# Fitting an antibody around a lysine loop on a restriction endonuclease

A lysine in a surface loop is the most distinctive residue of this site: in the starting model, both antibody chains close around it. The target is a restriction endonuclease from Bacillota, possibly just one domain of it, and the binder is an antibody Fv. Nothing here has been measured, and every structure and effect is a prediction.

Target sequence: MQEEADAEFNHNDFIQQAKSMVEDAIGHLDPWEMQDLVAGILRAMGYQVRVSPKGPDGGVDILAHKDAFGFEKPVVKVQVKHRKDTSSAPEIQQLLGASPMGGSCIFVATGGFKSTAVKVAQQNDVKLIDLPGLADLLTDWYESLPNETKALIPMKKVYVPFK

Starting antibody: VH: EVQLVESGGGLVQPGGSLRLSCATSGYTLKNPFVHWVRQAPGKGLEWVASIDRTLEIKNYNQRFKGRFTISLDKSKRTAYLQMNSLRAEDTAVYYCASEEDRLLAYWGQGTLVTVSS VL: DIQMTQSPSSLSASVGDRVTITCRASQSLSYSGKNYLHWYQQKPGKAPKVLISYGSNLQSGVPSRFSGSGSGTDFTLTISSLQPEDFATYYCQHSVPLPWTFGQGTKVEIK

Predicted structure:
Amino acid sequence: MQEEADAEFNHNDFIQQAKSMVEDAIGHLDPWEMQDLVAGILRAMGYQVRVSPKGPDGGVDILAHKDAFGFEKPVVKVQVKHRKDTSSAPEIQQLLGASPMGGSCIFVATGGFKSTAVKVAQQNDVKLIDLPGLADLLTDWYESLPNETKALIPMKKVYVPFK
Amino acid sequence: EVQLVESGGGLVQPGGSLRLSCATSGYTLKNPFVHWVRQAPGKGLEWVASIDRTLEIKNYNQRFKGRFTISLDKSKRTAYLQMNSLRAEDTAVYYCASEEDRLLAYWGQGTLVTVSS
Amino acid sequence: DIQMTQSPSSLSASVGDRVTITCRASQSLSYSGKNYLHWYQQKPGKAPKVLISYGSNLQSGVPSRFSGSGSGTDFTLTISSLQPEDFATYYCQHSVPLPWTFGQGTKVEIK
Repeated sequence: MQEEADAEFNHNDFIQQAKSMVEDAIGHLDPWEMQDLVAGILRAMGYQVRVSPKGPDGGVDILAHKDAFGFEKPVVKVQVKHRKDTSSAPEIQQLLGASPMGGSCIFVATGGFKSTAVKVAQQNDVKLIDLPGLADLLTDWYESLPNETKALIPMKKVYVPFK
Repeated sequence: EVQLVESGGGLVQPGGSLRLSCATSGYTLKNPFVHWVRQAPGKGLEWVASIDRTLEIKNYNQRFKGRFTISLDKSKRTAYLQMNSLRAEDTAVYYCASEEDRLLAYWGQGTLVTVSS
Repeated sequence: DIQMTQSPSSLSASVGDRVTITCRASQSLSYSGKNYLHWYQQKPGKAPKVLISYGSNLQSGVPSRFSGSGSGTDFTLTISSLQPEDFATYYCQHSVPLPWTFGQGTKVEIK
């Protein structure tokens, strides 16, 4: 009983520890590094991506396009909020209304979302990504990341013996 | 190997609606997008819409004026094309295709939609 | 939208003939050293099949008698020695801005 529980616990514990370490590493990025991380992941997925200049903006940090040149419609508007506080419904609405008008929206918030923000996003087809979701994307797409993006959070895969 | 199987085609009256399904298997991270492409009888190929399997970002050919909606059920690994306000010119074989590095690399067999009185 | 014009719209040829199909785009498909132009073969009742990617890259399993060339706005598909199984319709397609568009097709028929 104890030996089986220990073996199963150790295997699952490694998985949870690894995910927690990735989340912690993401959490230590500064806001500009966080924008660059998200941009790099989108690039790995095949999007052409442009990061907005530093400073307050109209609620859009990243513009992403599926086209090969990165300037044609349709556009994906991306906002990145790297803070501990939850993101609110007004913040989702601000992204929806931001220039350029139309297009798809992604809101990344490492602090998560209030239930009202989730409802607004569902009603308006806004993709929400929280810290666990971002960690999953990072690990899933890591091998395809640009080298400069990998440098933000250096990682390696390891094999763990299975008992 | 990526496999795609379309279904849901059939005969429908003008003004009607129909939902096509694209059941997929063998997807990897190399295949992040599912596309719909159609071909009217005796005519060429026309791109309709695409969806990102991870982010569910949707793209449409504006020729369809919002009448078509693409969606994805991740748990069923199935993409859908909801077609509303159908017209005779929408009669076509509808293919779904899997993208690899901006190339429509894998195609299903197609499903026929006939819009006729 | 990028207009894709193929020439000819149809042709008749004999087994062993050299066949050349051209595709012209209304704007350049060449960016960062890549040509975002692809060629497909479609047989009656079947889905299209990729022959050539990025202007000149022969897809796995496609016979070496098929080749692609060109850049910018002008591209060519060549079949060096036509075989019985090559009688089909051929399409060019760009993967630059959406919507992705296809040429109108070139039907290759037995003479």

Numbering is sequential along each chain, with no antibody scheme applied. The lysine is target Lys66, followed in its loop by Asp67, Ala68 and Phe69. Beside the loop lies a largely hydrophobic surface formed by target Met45, Tyr47, Val76 and Ile106, and a helix nearby presents Asp140 and Trp141. Broadly, the light chain covers the loop, CDR-H2 covers the hydrophobic surface, and CDR-H1 reaches the helix. Each step is compared with the current lead, initially the starting antibody.

## Step 1: glutamate in place of heavy-chain Leu29

With glutamate in place of heavy-chain Leu29, predicted affinity falls sharply. The CDR-H1 leucine rests against target Asp140 and Trp141, whereas the mutant cannot be placed reliably on the target. A carboxylate probably suffers twice here, as a poor partner for the indole ring and as a like charge beside the aspartate. The mutation is dropped.

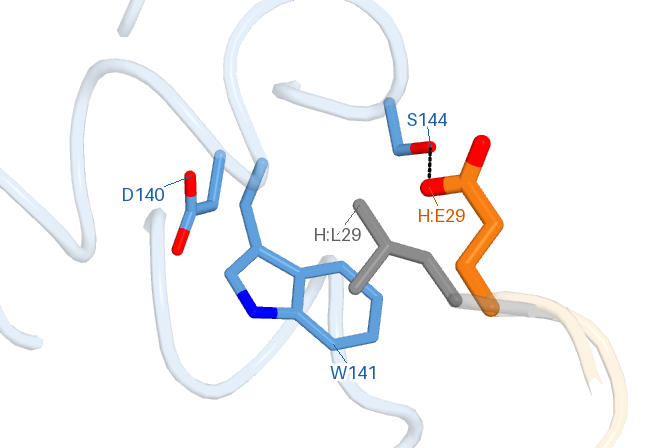
Glutamate in place of heavy-chain Leu29 near target Asp140, Trp141 and Ser144, with the old side chain gray, the new one orange and target residues blue. Each close-up shows one of several predicted models, with close polar atoms joined by dashes; some don't hold up in repeat predictions, and the text doesn't count them.

## Step 2: leucine in place of heavy-chain Phe33

Leucine in place of heavy-chain Phe33 is predicted to be harmless, though no improvement. The CDR-H1 ring lies against target Tyr47 and Lys66; leucine only grazes the lysine, and the antibody shifts. Heavy-chain Asp52 loses its hydrogen bond to Tyr47, and Ile57 and Asn59 lose packing contacts. In exchange, heavy-chain Leu55 reaches target Tyr47 and Ile106, and Glu56 pairs with target Lys127. The changes seem to cancel, and phenylalanine stays.

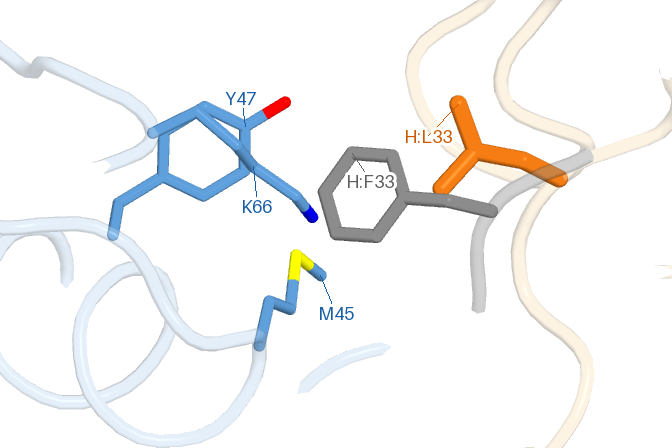
Leucine in place of heavy-chain Phe33, with target Met45, Tyr47 and Lys66.

## Step 3: histidine in place of heavy-chain Leu55

Histidine in place of heavy-chain Leu55 is computed to be strongly unfavorable. This CDR-H2 leucine sits on target Met45, with Leu42, Ile106 and Ile129 nearby, and the histidine variant has no dependable binding mode. A rigid, polar imidazole is presumably a poor fit among these aliphatic side chains. Leucine is kept.

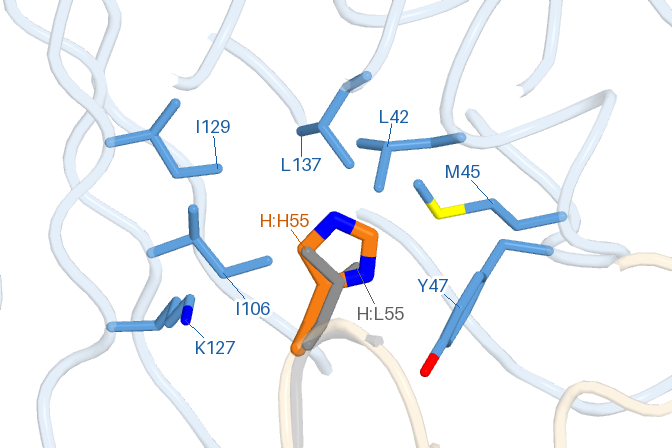
Histidine in place of heavy-chain Leu55, laid onto the earlier pose, with target Leu42, Met45, Tyr47, Ile106 and their neighbors.

## Step 4: glutamate in place of heavy-chain Leu55, histidine in place of Asn59

Glutamate in place of heavy-chain Leu55, together with histidine in place of heavy-chain Asn59, is predicted to be very harmful. The original residues touch target Met45 and Pro74, respectively, and the double mutant's position is too uncertain to read contacts from. Burying a charge at 55 is a plausible cause, consistent with step 3, but the mutation at 59 could contribute. Neither is retained.

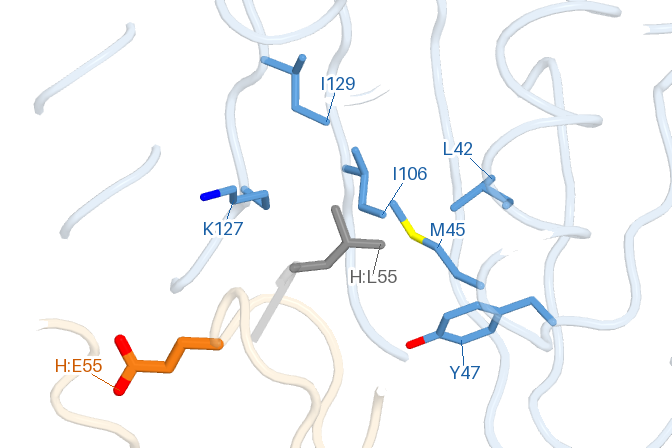
Glutamate in place of heavy-chain Leu55, laid onto the earlier pose, with target Leu42, Met45, Tyr47, Ile106, Lys127 and Ile129.

## Step 5: glutamine in place of light-chain Trp100

Predicted affinity falls with glutamine in place of light-chain Trp100. The CDR-L3 tryptophan lies against target Lys66, while glutamine finds no lasting partner. Light-chain Leu98 also leaves Lys66 and heavy-chain Phe33 leaves Tyr47, although light-chain Val96 picks up target Asp67. The large ring may help organize its neighbors around the lysine. The current lead stands.

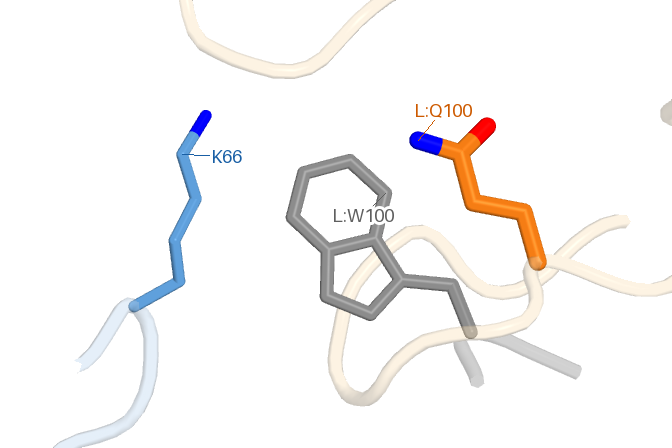
Glutamine in place of light-chain Trp100, with target Lys66.

## Step 6: alanine in place of light-chain Val96, tyrosine in place of Trp100

Alanine in place of light-chain Val96, combined with tyrosine in place of light-chain Trp100, is predicted to be helpful. Alanine keeps the valine's contact with target Phe69 and adds a backbone-to-backbone hydrogen bond with Ala68, perhaps because a smaller side chain lets the loops approach. Tyrosine hydrogen-bonds to target Lys66 where tryptophan simply leaned on it, and heavy-chain Arg102 now touches Ala68. The credit cannot be divided between the mutations, and both enter the current lead.

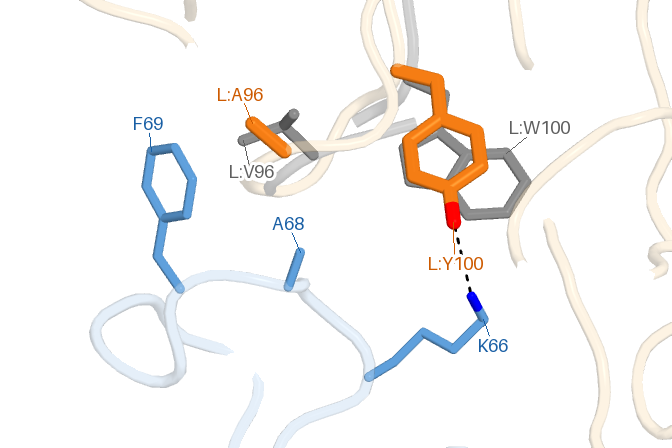
Alanine in place of light-chain Val96 and tyrosine in place of Trp100, with target Lys66, Ala68 and Phe69.

## Step 7: glycine in place of heavy-chain Leu29, glutamate in place of light-chain Tyr31

Glycine in place of heavy-chain Leu29 and glutamate in place of light-chain Tyr31 together make predicted affinity fall steeply. Glycine retains almost none of the leucine's contact with target Trp141. In CDR-L1, glutamate touches target Ala68 but gives up the tyrosine's packing against Phe69 and Phe71. Heavy-chain Thr54 gains target Met45, but Arg102 loses its hydrogen bonds to the backbone of target Gly46 and Lys66. Either loss of aromatic partners could be responsible, and both mutations are discarded.

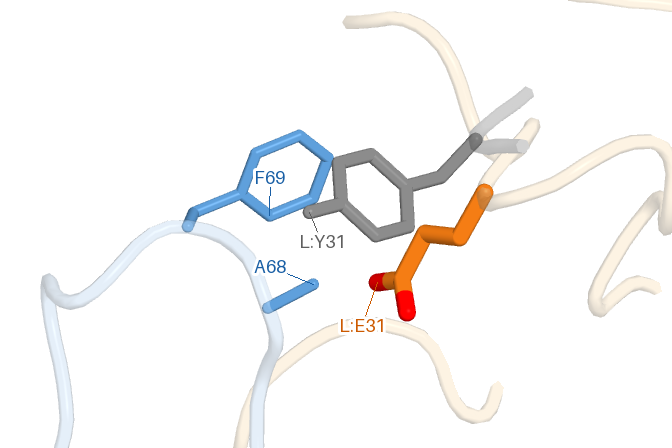
Glutamate in place of light-chain Tyr31, the old binder laid onto the new pose, with target Ala68 and Phe69.

## Step 8: isoleucine in place of heavy-chain Thr54

Predicted affinity rises with isoleucine in place of heavy-chain Thr54. The CDR-H2 threonine only brushes target Met45, Lys127, Leu137 and Trp141, whereas isoleucine settles against Met45. Heavy-chain Leu55 gains target Tyr47 and Ile106, and Glu56 forms a salt bridge with Lys127, while Asp52 loses some packing with Tyr47. Removing a hydroxyl from mostly nonpolar surroundings probably helps. This becomes the current lead.

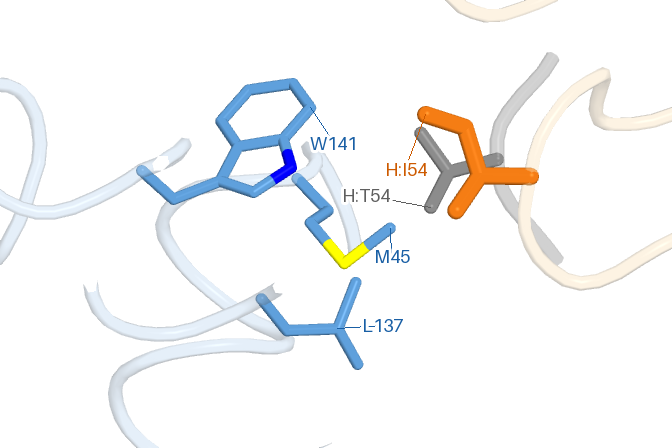
Isoleucine in place of heavy-chain Thr54, with target Met45, Leu137 and Trp141.

## Step 9: valine in place of heavy-chain Ile54

Valine in place of heavy-chain Ile54 leaves predicted affinity about level. The shorter side chain draws back from target Met45 to the glancing contacts threonine made, while heavy-chain Pro32 meets target Trp141. Since valine has threonine's shape yet performs like isoleucine, nonpolar character seems to matter more than reach. Isoleucine remains.

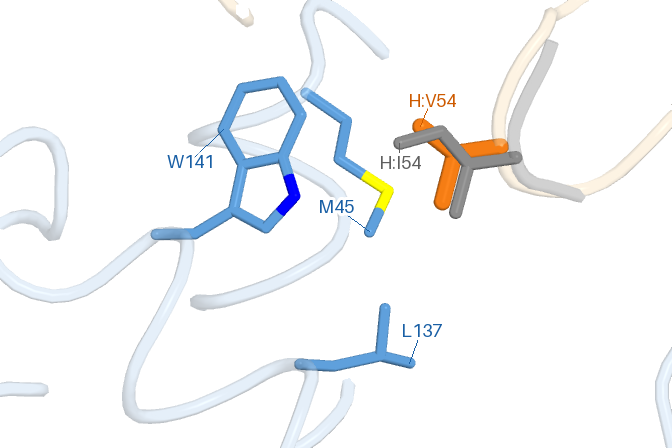
Valine in place of heavy-chain Ile54, with target Met45, Leu137 and Trp141.

## Step 10: asparagine in place of heavy-chain Asp52

Asparagine in place of heavy-chain Asp52 is computed to be favorable. Both residues hydrogen-bond to target Tyr47 from CDR-H2. Elsewhere, heavy-chain Pro32 gains target Trp141, Leu55 leaves Tyr47, and framework Lys76 replaces Lys74 as the like charge near target Lys127. These contacts do not clearly explain the gain; a neutral amide may simply cost less to bury than a carboxylate. Asparagine joins the current lead.

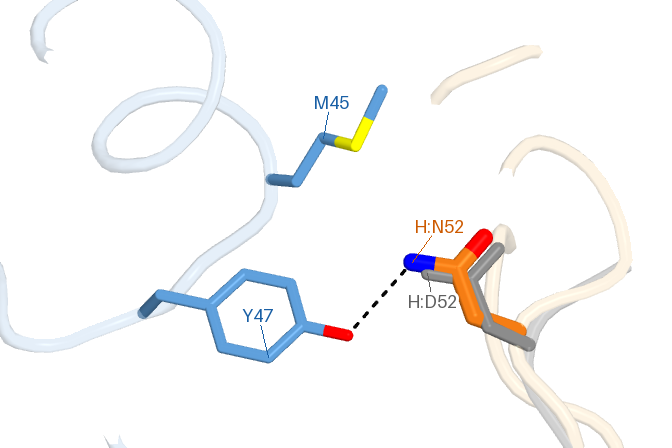
Asparagine in place of heavy-chain Asp52, with target Met45 and Tyr47.

## Step 11: isoleucine in place of heavy-chain Lys30, leucine in place of Arg102

Isoleucine in place of heavy-chain Lys30, along with leucine in place of heavy-chain Arg102, is computed to be highly unfavorable. Position 30 is marginal to the interface either way, near target Trp141. The CDR-H3 arginine, however, touches target Ala68 and hydrogen-bonds to the backbone of Gly46 and Lys66, despite sitting near the lysine's charge. Leucine cannot make those bonds and scarcely reaches Lys66. Heavy-chain Ile57 also loses target Val76, and Lys58 its salt bridge with Asp125. Losing the arginine is the likelier cause, though it is not tested alone. Neither mutation is kept.

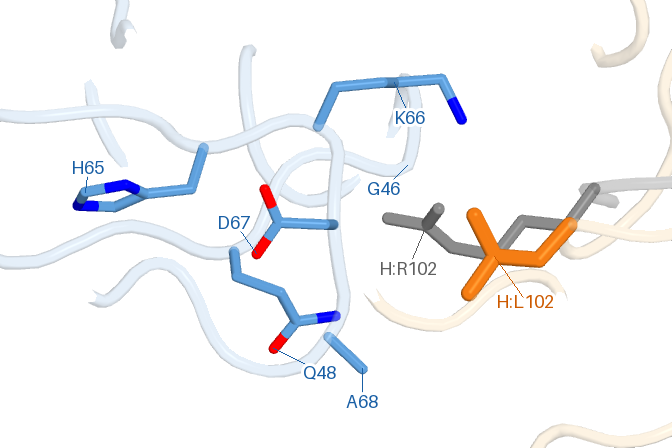
Leucine in place of heavy-chain Arg102, with target Gly46, Lys66, Asp67, Ala68 and their neighbors.

## Step 12: phenylalanine in place of light-chain Tyr31

Phenylalanine in place of light-chain Tyr31 is predicted to be harmless, with no clear gain. Either ring lies against target Phe69, so the hydroxyl appears dispensable. The current lead keeps its tyrosine.

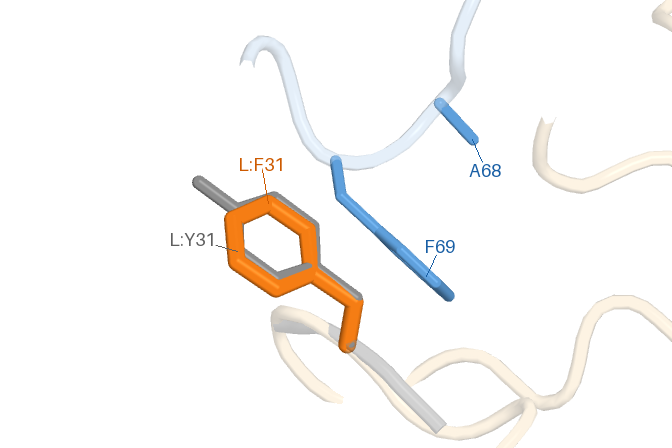
Phenylalanine in place of light-chain Tyr31, with target Ala68 and Phe69.

## Step 13: glycine in place of light-chain Ser28, phenylalanine in place of Tyr100

With glycine in place of light-chain Ser28 and phenylalanine in place of light-chain Tyr100, predicted affinity hardly moves. Position 28 only skims target Phe69 before and after. Phenylalanine loses the hydrogen bond to target Lys66 and makes no stable contact instead. Unless glycine compensates, that bond is worth little, and the contrast with glutamine suggests that the ring mainly supports the antibody's own loops. The pair is not adopted.

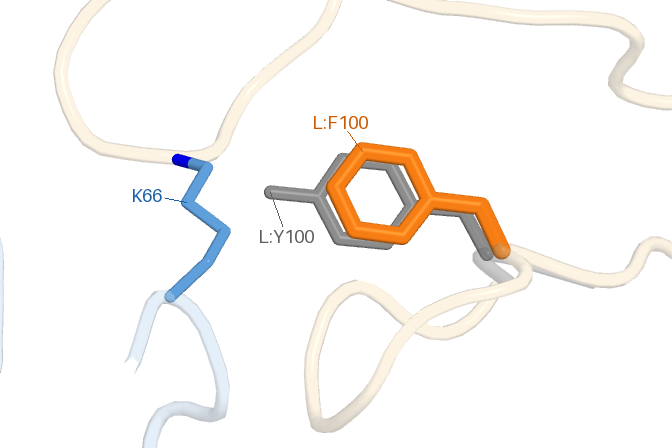
Phenylalanine in place of light-chain Tyr100, with target Lys66.

## Step 14: methionine in place of heavy-chain Leu29

Methionine in place of heavy-chain Leu29 is computed to be neutral. It covers target Asp140 and Trp141 just as leucine does, which suggests that a sizable nonpolar side chain suffices. Leucine stays.

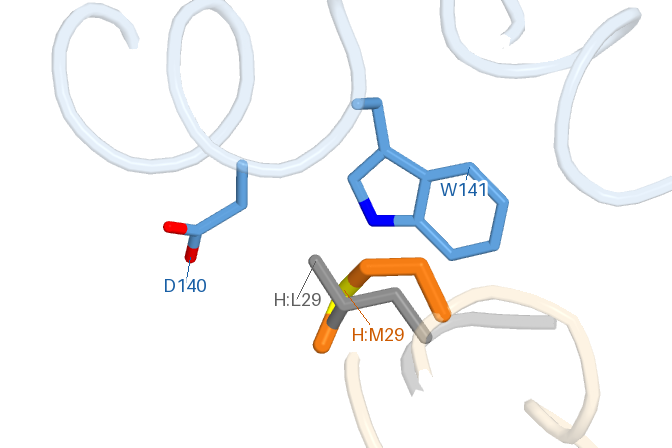
Methionine in place of heavy-chain Leu29, with target Asp140 and Trp141.

## What this target wants from a binder

The best design is the lead from step 10, carrying heavy-chain Asn52 and Ile54 and light-chain Ala96 and Tyr100. It is predicted to be far better than the starting antibody, and its interface is modelled with confidence.

Final antibody: VH: EVQLVESGGGLVQPGGSLRLSCATSGYTLKNPFVHWVRQAPGKGLEWVASINRILEIKNYNQRFKGRFTISLDKSKRTAYLQMNSLRAEDTAVYYCASEEDRLLAYWGQGTLVTVSS VL: DIQMTQSPSSLSASVGDRVTITCRASQSLSYSGKNYLHWYQQKPGKAPKVLISYGSNLQSGVPSRFSGSGSGTDFTLTISSLQPEDFATYYCQHSAPLPYTFGQGTKVEIK

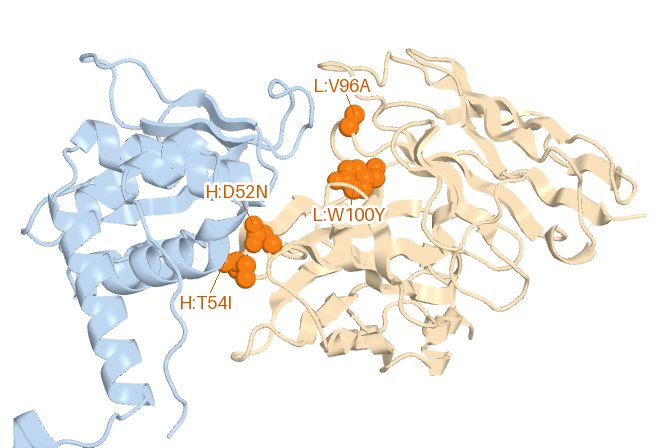
The final complex, with the target pale blue, the antibody pale orange and the side chains that differ from the start as orange spheres.

Around target Met45 and Ile106, the predictions favor aliphatic side chains: leucine at heavy-chain 55, and isoleucine or valine at 54. They prefer neutral asparagine to aspartate at heavy-chain 52, facing target Tyr47, and accept leucine or methionine at 29, against Trp141.

At the Lys66 loop, they favor heavy-chain Arg102 bonding to the target backbone, an aromatic ring at light-chain 31 against Phe69, and another at light-chain 100, together with alanine at 96. The evidence for Arg102 and Ala96 comes only from paired mutations. Heavy-chain Glu56, Lys58 and Glu99 form salt bridges with target Lys127, Asp125 and Lys66, respectively, but are never mutated, so their value is untested.

The predictions argue against polar or charged side chains at heavy-chain 29 and 55, glutamine at light-chain 100, and combinations that strip away the arginine or the packing against target Trp141 and Phe69.